The starting design is a 64-residue minibinder that lays two helices against its target, a nucleotidyltransferase domain-containing protein from Chloroflexota.

Target sequence: MKRETVEGLKQELTKRYIEALSSNLVALAFFGSWARGEEKEWSDVDVLLVAEELPDDPFERRWLVQEPVLGLSERSISVLARTVEEFSEDVSPLHLDLGLDAIVFHDPRGFLAQRLKRVRELIEEAGLVREREASGFAWRWKHAPPPGRWALTWEGFTG

Starting binder sequence: MNEITKRMLKFAEKLGKEQTLKELKWFFRDQWYAKGGGGKKEYEEMLKEYKKVKKELKEELKKL

Predicted structure:
């Protein structure tokens, strides 16, 4: 009988993805309810995977990243995969959620930690807050900027 | 038959029915995040498509 620990799961995920992707693997993190410590008994374990290159076809991408972790855990492991290029595009609600929630556990080049630190700086600079609603989370402004006259980019907030 | 359903049935050949339904759920989540999360209208449209495809996929899986 095998009992999962958070540290054991980090080690096994890292091992399997290094074996599958080698130098293509850039970073791994938990996110979602598991990362927030809000998981229920049946909750998926949400994993963010960042790689240099991934298939453009979304079905091939899902197969590539899910196959290495099939059967690894009694919990379902849900993998969200992005390339470095894709993760570096526009700042989005996904980035904002990751900035607050993600637990980075593999990041040898510091790419993901550096991006998430920048996200947290942007959240503070823009005056954004996340509020829990009945169906999930929403991001709101403490002091709403004029509609159509603001921008939030990796370079900063204007508005 | 919806194209997403056709592609998911090929997953079922490799993974079985239960895992295929999980893959559909995660496919739509990934598509949502790829669009940057969007707004409430876009979320509701995606959720409607997901539910439609899920129903169709369940019906097709019963045939296997």

The binder's first helix rests on target Phe59 and Trp63. Its second runs past target Arg62 and along a strand, with binder Trp26 settled among target Asp44, Arg62, Gln66, Ser76, Ile77 and Ser78. All structures and binding changes here are a computational model's predictions, not measurements. Every mutation is in the binder, and each trial starts from, and is compared with, the best design so far.

## Trial 1: E23H/D30Y/Y33K

What happens when binder Glu23 and Asp30, both salt-bridged to target Arg62, change along with Tyr33, which lies against target Leu80 and Leu94?

The variant is a far poorer predicted binder. The model cannot place it reliably, so its contacts are unknown. Removing both acids beside Arg62 and setting a charge against the leucines could each contribute.

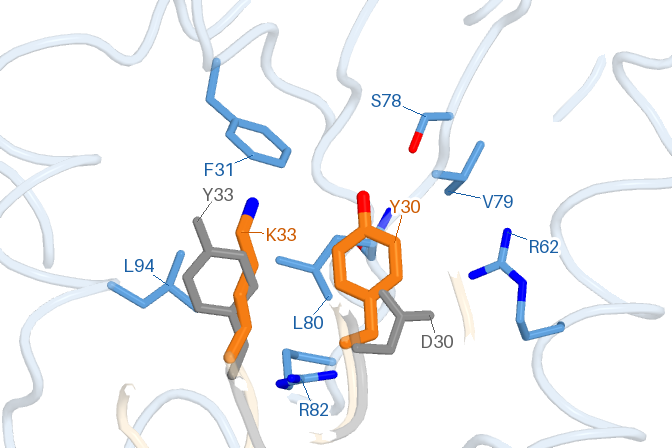
D30Y and Y33K are overlaid on the earlier pose near target Arg62, Leu80 and Leu94, with old side chains gray, new ones orange and target residues blue. The close-ups each come from a single predicted structure, whose polar contacts are dashed; only those that persist from model to model count as bonds in the text.

## Trial 2: K14R/G38S/K40E

How does the binder fare when Lys14, resting on target Trp63, becomes arginine, while Gly38 and Lys40, which make no lasting contact, also change?

These mutations are predicted to boost binding and are carried forward. Arg14 stays on Trp63, Ser38 grazes target Pro93, and Glu40 remains off the interface. Arginine's flat guanidinium group may suit the indole ring better than lysine's amine, though its contribution is not isolated.

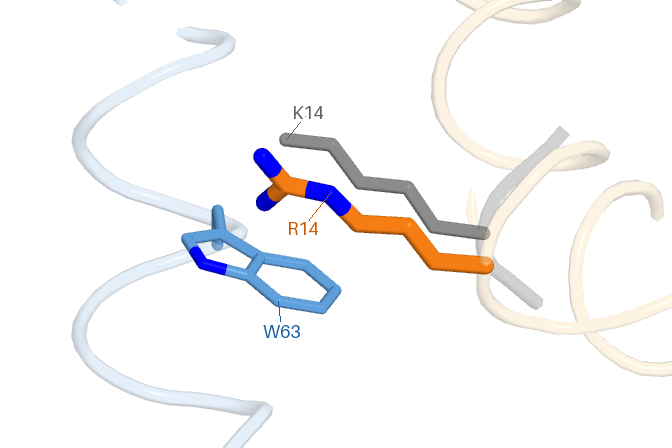
K14R is shown beside target Trp63.

## Trial 3: F11Y/F27H/G36A

Binder Phe11 lies on target Phe59 and Trp63, Phe27 covers target Pro58 and Phe59, and Gly36 brushes target Ser92 and Pro93. What comes of making the rings more polar and adding a methyl group to the loop?

By the model, this variant is less likely to bind. Tyr11 keeps Trp63 but leaves Phe59, His27 retains its predecessor's partners, and Ala36 settles on Pro93. Poorer hydrophobic cover for Phe59 is a plausible cause.

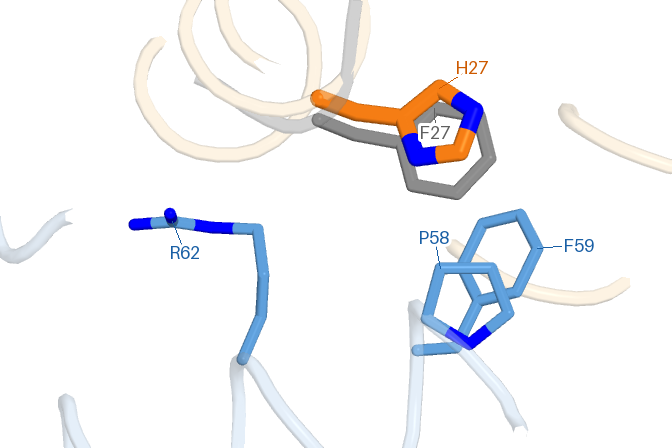
F27H is shown with target Pro58, Phe59 and Arg62.

## Trial 4: F11Y/R29K/A34S

Binder Arg29 pairs with target Asp46 and hydrogen-bonds to target Ser78 and the Val79 backbone, while Ala34 skims target Arg82. What if both change, along with Phe11 on target Phe59 and Trp63?

The result is a poorer predicted binder, despite new links from Tyr11 to target Glu60 and from binder Ser34 and Asp30 to Arg82. Lys29 keeps the salt bridge but loses the hydrogen bonds to the strand, which arginine's branched tip may be better shaped to make. F11Y could also share the blame.

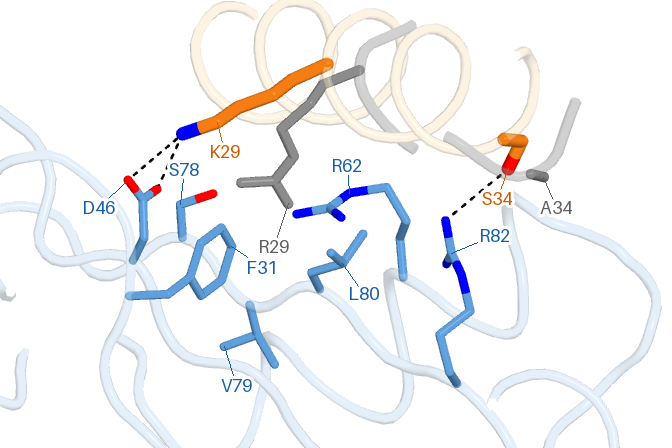
R29K and A34S are shown near target Asp46, Ser78, Val79 and Arg82.

## Trial 5: E23D/Q31L/Y33E

What follows from shortening binder Glu23, which meets target Arg62 and Gln66, while replacing Gln31, at the fringe of target Pro58, and Tyr33, on target Leu80 and Leu94?

Predicted binding diminishes sharply. Asp23 holds the salt bridge but no longer reaches Gln66, Leu31 finds no stable partner, and Glu33 keeps only Leu94. An acid is probably a poor substitute for an aromatic ring against these leucines.

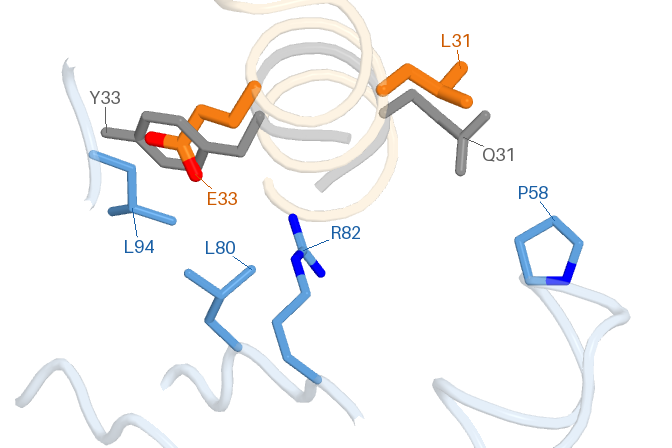
Y33E and Q31L are shown with target Pro58, Leu80, Arg82 and Leu94.

## Trial 6: G16S/T20V/F27Y

What is the effect of adding a hydroxyl to binder Phe27, on target Pro58 and Phe59, while changing Gly16 and Thr20, which sit off the interface?

This is a better predicted binder and becomes the best design so far. Tyr27 covers the same residues, and Ser16 and Val20 form no lasting contacts. The contacts do not explain the gain, which might come from a steadier binder fold.

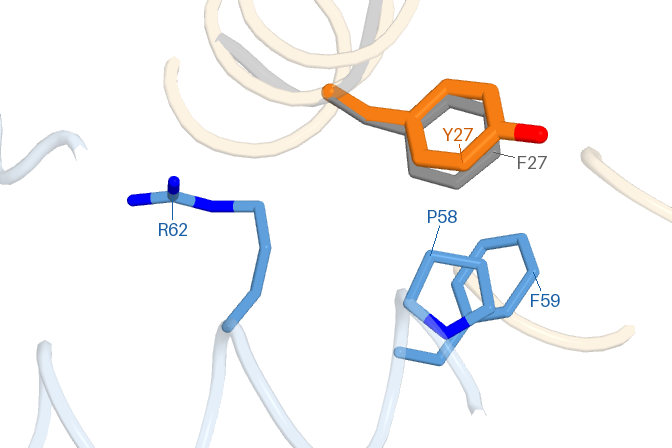
F27Y is shown with target Pro58, Phe59 and Arg62.

## Trial 7: R7L/E23Q/D30Q

Binder Arg7 pairs with target Asp57 and leans on Phe59, Glu23 pairs with target Arg62, and Asp30 touches target Leu80 and Arg82. What happens when all three lose their charge?

The model finds binding much less likely. The pose shifts, and binder Ile4 and Met8 come off Phe59, although Leu7 touches it and target Pro58. Both glutamines hydrogen-bond to Arg62, but such neutral links may not make up for the lost salt bridges.

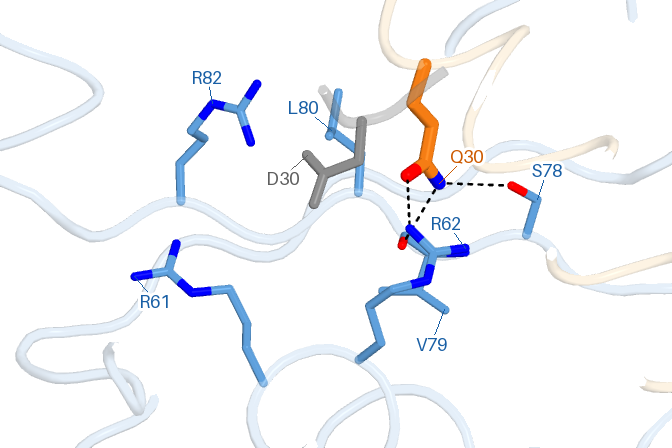
D30Q is shown near target Arg62, Ser78, Val79 and Leu80.

## Trial 8: R14E/Y27Q/A34V

How does the design respond to changing binder Arg14 on target Trp63, Tyr27 on target Pro58 and Phe59, and Ala34 at the edge of target Arg82?

The set is predicted to diminish binding greatly, and no dependable pose emerges. Glutamate cannot offer Trp63 a cation, and glutamine lacks a ring to cover Pro58 and Phe59, so either loss might matter.

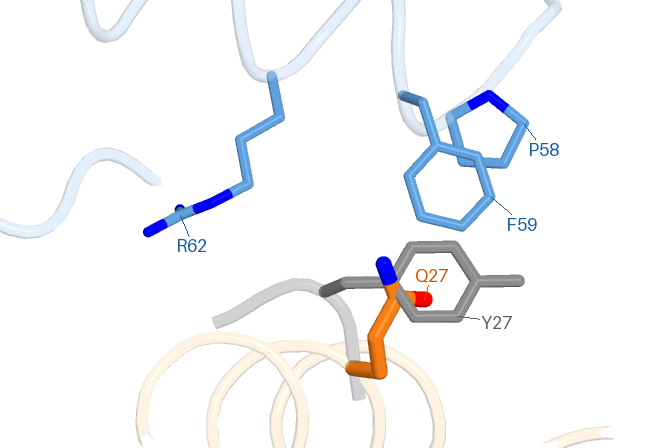
Y27Q is shown with target Pro58, Phe59 and Arg62.

## Trial 9: F11M/K22Q/G36Q

What if a flexible methionine replaces binder Phe11 on target Phe59 and Trp63, while glutamines replace Lys22, hydrogen-bonded to target Ser76, and Gly36, near target Ser92 and Pro93?

A much poorer predicted binder results. Met11 touches only Phe59, and binder Glu23 loses target Gln66. Gln22 preserves the hydrogen bond and Gln36 merely brushes the surface, making the missing ring at position 11 the likeliest cause.

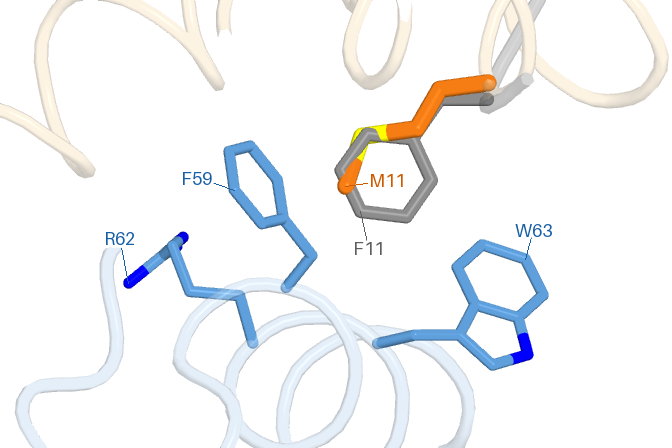
F11M is shown with target Phe59, Arg62 and Trp63.

## Trial 10: E23W/K25R/S38Y

Binder Glu23 and Lys25 form salt bridges with target Arg62 and Asp44, respectively, and Ser38 grazes target Pro93. What do larger side chains do here?

Predicted binding is essentially unchanged, and the mutations are not kept. Trp23 lies against target Arg62, Trp63 and Gln66, Arg25 still pairs with Asp44, and Tyr38 rests on Pro93 and hydrogen-bonds to the target's Val91 backbone. These additions may offset the loss of Glu23's salt bridge and of binder Trp26's hydrogen bond to target Ser78.

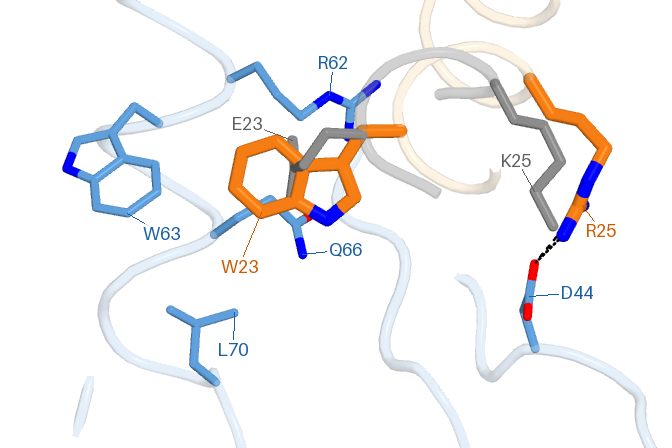
E23W and K25R are shown near target Asp44, Arg62, Trp63 and Gln66.

## Trial 11: R7L/F11A/G37S

What comes of replacing binder Arg7, on target Asp57 and Phe59, and trimming Phe11, on target Phe59 and Trp63, while Gly37 near target Pro93 becomes serine?

Binding becomes far less likely in the model. Leu7 keeps Phe59 but cannot pair with Asp57, Ala11 loses contact, and binder Ile4 leaves Phe59. Ser37 still only skims Pro93. The first helix probably loses too much grip for a new hydrogen bond from binder Tyr33 to target Asp97 to compensate.

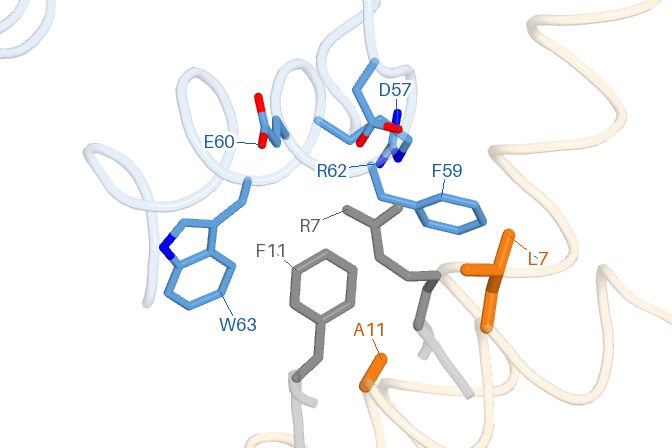
R7L and F11A are shown near target Asp57, Phe59 and Trp63.

## Trial 12: F11L/R29D/A34V

Binder Phe11 sits on target Phe59 and Trp63, while Arg29 and Ala34, in this comparison, only lightly touch target Asp46 and Arg82. How do leucine, aspartate and valine fare in their places?

They are predicted to diminish binding severely, leaving the pose uncertain. Asp29 would bring negative charge near target Asp44 and Asp46, and Leu11 lacks an aromatic face, but neither explanation can be singled out.

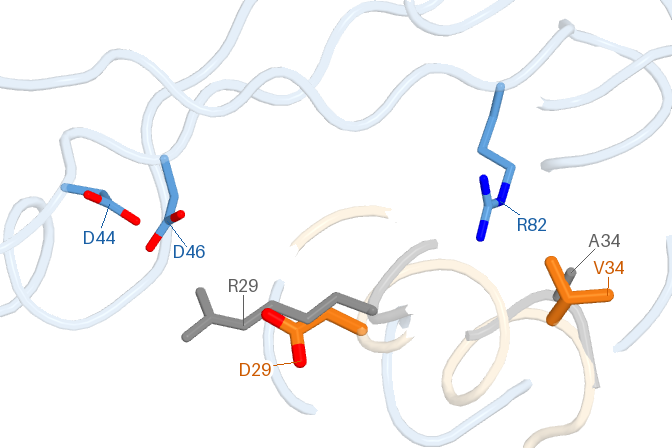
R29D and A34V are shown with target Asp44, Asp46 and Arg82.

## Trial 13: T5V/E13K/L15D

What happens when binder Leu15, nestled against target Trp63 and Leu70, becomes an acid, while the non-contacting Thr5 and Glu13 also change?

The variant is more likely to bind, by the model, and all three mutations are retained. Asp15 only grazes Leu70, and Val5 and Lys13 stay off the interface. However, binder Arg14 gains contact with target Glu67 and a hydrogen bond to the Trp63 backbone, while binder Phe11 reaches target Arg62. Removing the leucine may let these neighbors settle closer.

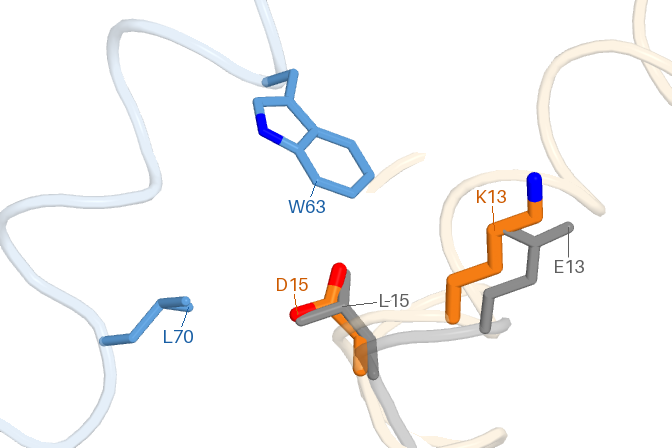
L15D and E13K are shown with target Trp63 and Leu70.

## Trial 14: K25D/A34G/S38T

What follows from reversing the charge of binder Lys25, the partner of target Asp44, while altering Ala34, now without a stable contact, and Ser38, beside target Pro93?

This design is a far poorer predicted binder. Asp25 loses contact and the pose shifts, bringing Gly34 to target Ser92 and Thr38 to Ser92 and Trp150, while binder Phe11 leaves target Arg62 and Trp63. Repulsion from Asp44 may drive the move, and glycine may loosen the helix.

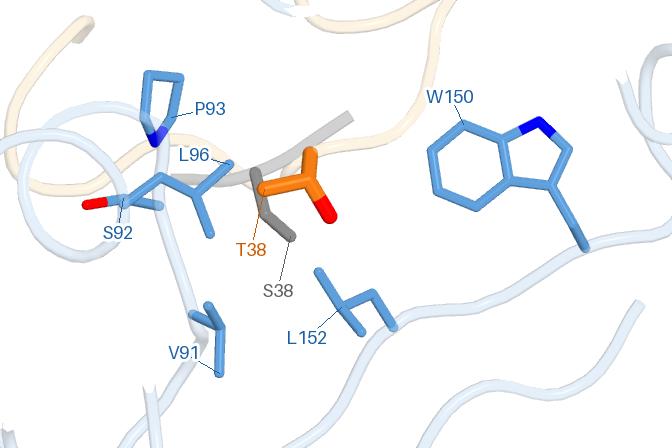
S38T is shown near target Ser92, Pro93 and Trp150, with the old binder overlaid on the new pose.

## Trial 15: F11E/Y27W/G37W

Binder Phe11 touches target Phe59, Arg62 and Trp63, Tyr27 covers target Pro58 and Phe59, and Gly37 skims target Pro93. What do an acid and two tryptophans do in their places?

Predicted binding falls steeply, and the model settles on no trustworthy arrangement. Burying a charge against the target's aromatic rings is probably costly, and the tryptophans may also crowd their sites.

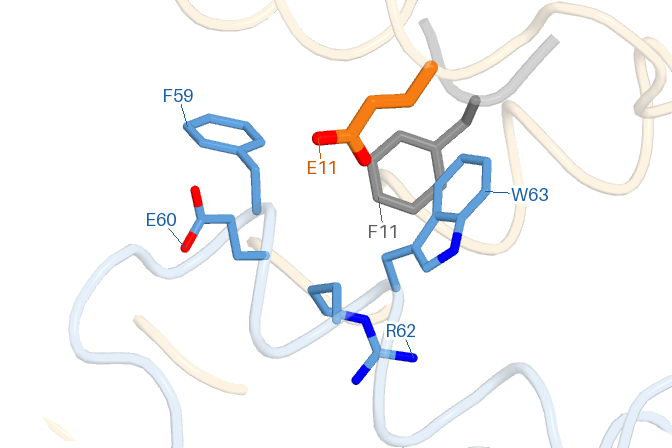
F11E is overlaid on the earlier pose beside target Phe59, Glu60, Arg62 and Trp63.

## Trial 16: R14E/Q19V/A34N

What if binder Arg14, which spans target Trp63, Glu67 and Leu70, changes together with Gln19, at the margin of target Gln66 and Leu70, and the non-contacting Ala34?

The model rates this variant much less likely to bind. Asn34 hydrogen-bonds to target Arg82, but Glu14 and Val19 hold no lasting contact, and binder Phe11 and Glu23 lose target Arg62 and Gln66, respectively. Glutamate probably suits neither the Trp63 ring nor the acidic Glu67.

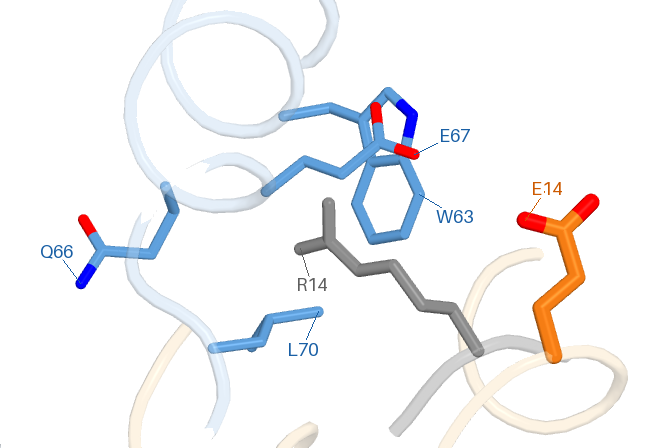
R14E is shown with target Trp63, Gln66, Glu67 and Leu70.

## What this target wants

The best design overall comes from trial 13 and carries T5V/E13K/K14R/L15D/G16S/T20V/F27Y/G38S/K40E. It is a far better predicted binder than the start, with a confidently modelled interface.

Final binder sequence: MNEIVKRMLKFAKRDSKEQVLKELKWYFRDQWYAKGGSGEKEYEEMLKEYKKVKKELKEELKKL

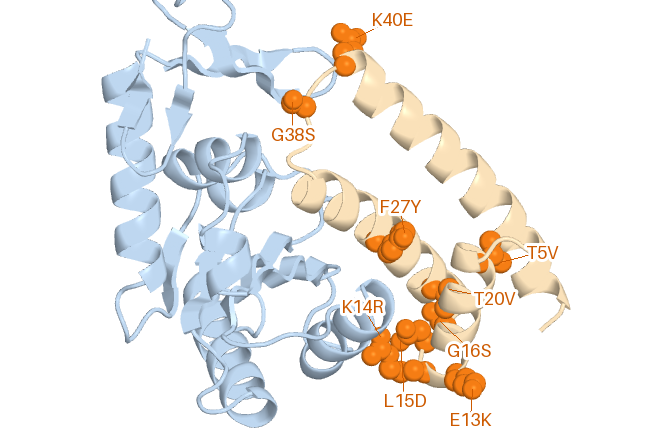
The final complex is shown with the target pale blue, the binder pale orange and side chains that differ from the start as orange spheres.

Because mutations came in groups, preferences at single positions are inferences. The predictions favor hydrophobic cover for target Pro58, Phe59 and Trp63, supplied by binder Ile4, Met8, phenylalanine at 11 and tyrosine or phenylalanine at 27. Binder Tyr33 covers target Leu80 and Leu94, and Trp26 sits centrally, though it is never varied.

Around these rings, the predictions favor matched charges: binder Arg7 by target Asp57, Arg14 by Trp63 and Glu67, lysine or arginine at 25 by Asp44, and Arg29 by Asp46. Binder Glu23 and Asp30 face target Arg62, although tryptophan at 23 is tolerated in one combination, and position 15 need not be hydrophobic.

The model's results argue against replacing Phe11, placing acids at binder positions 14, 25, 29 or 33, removing the rings at 27 or 33, and neutralizing both acids beside target Arg62 at once.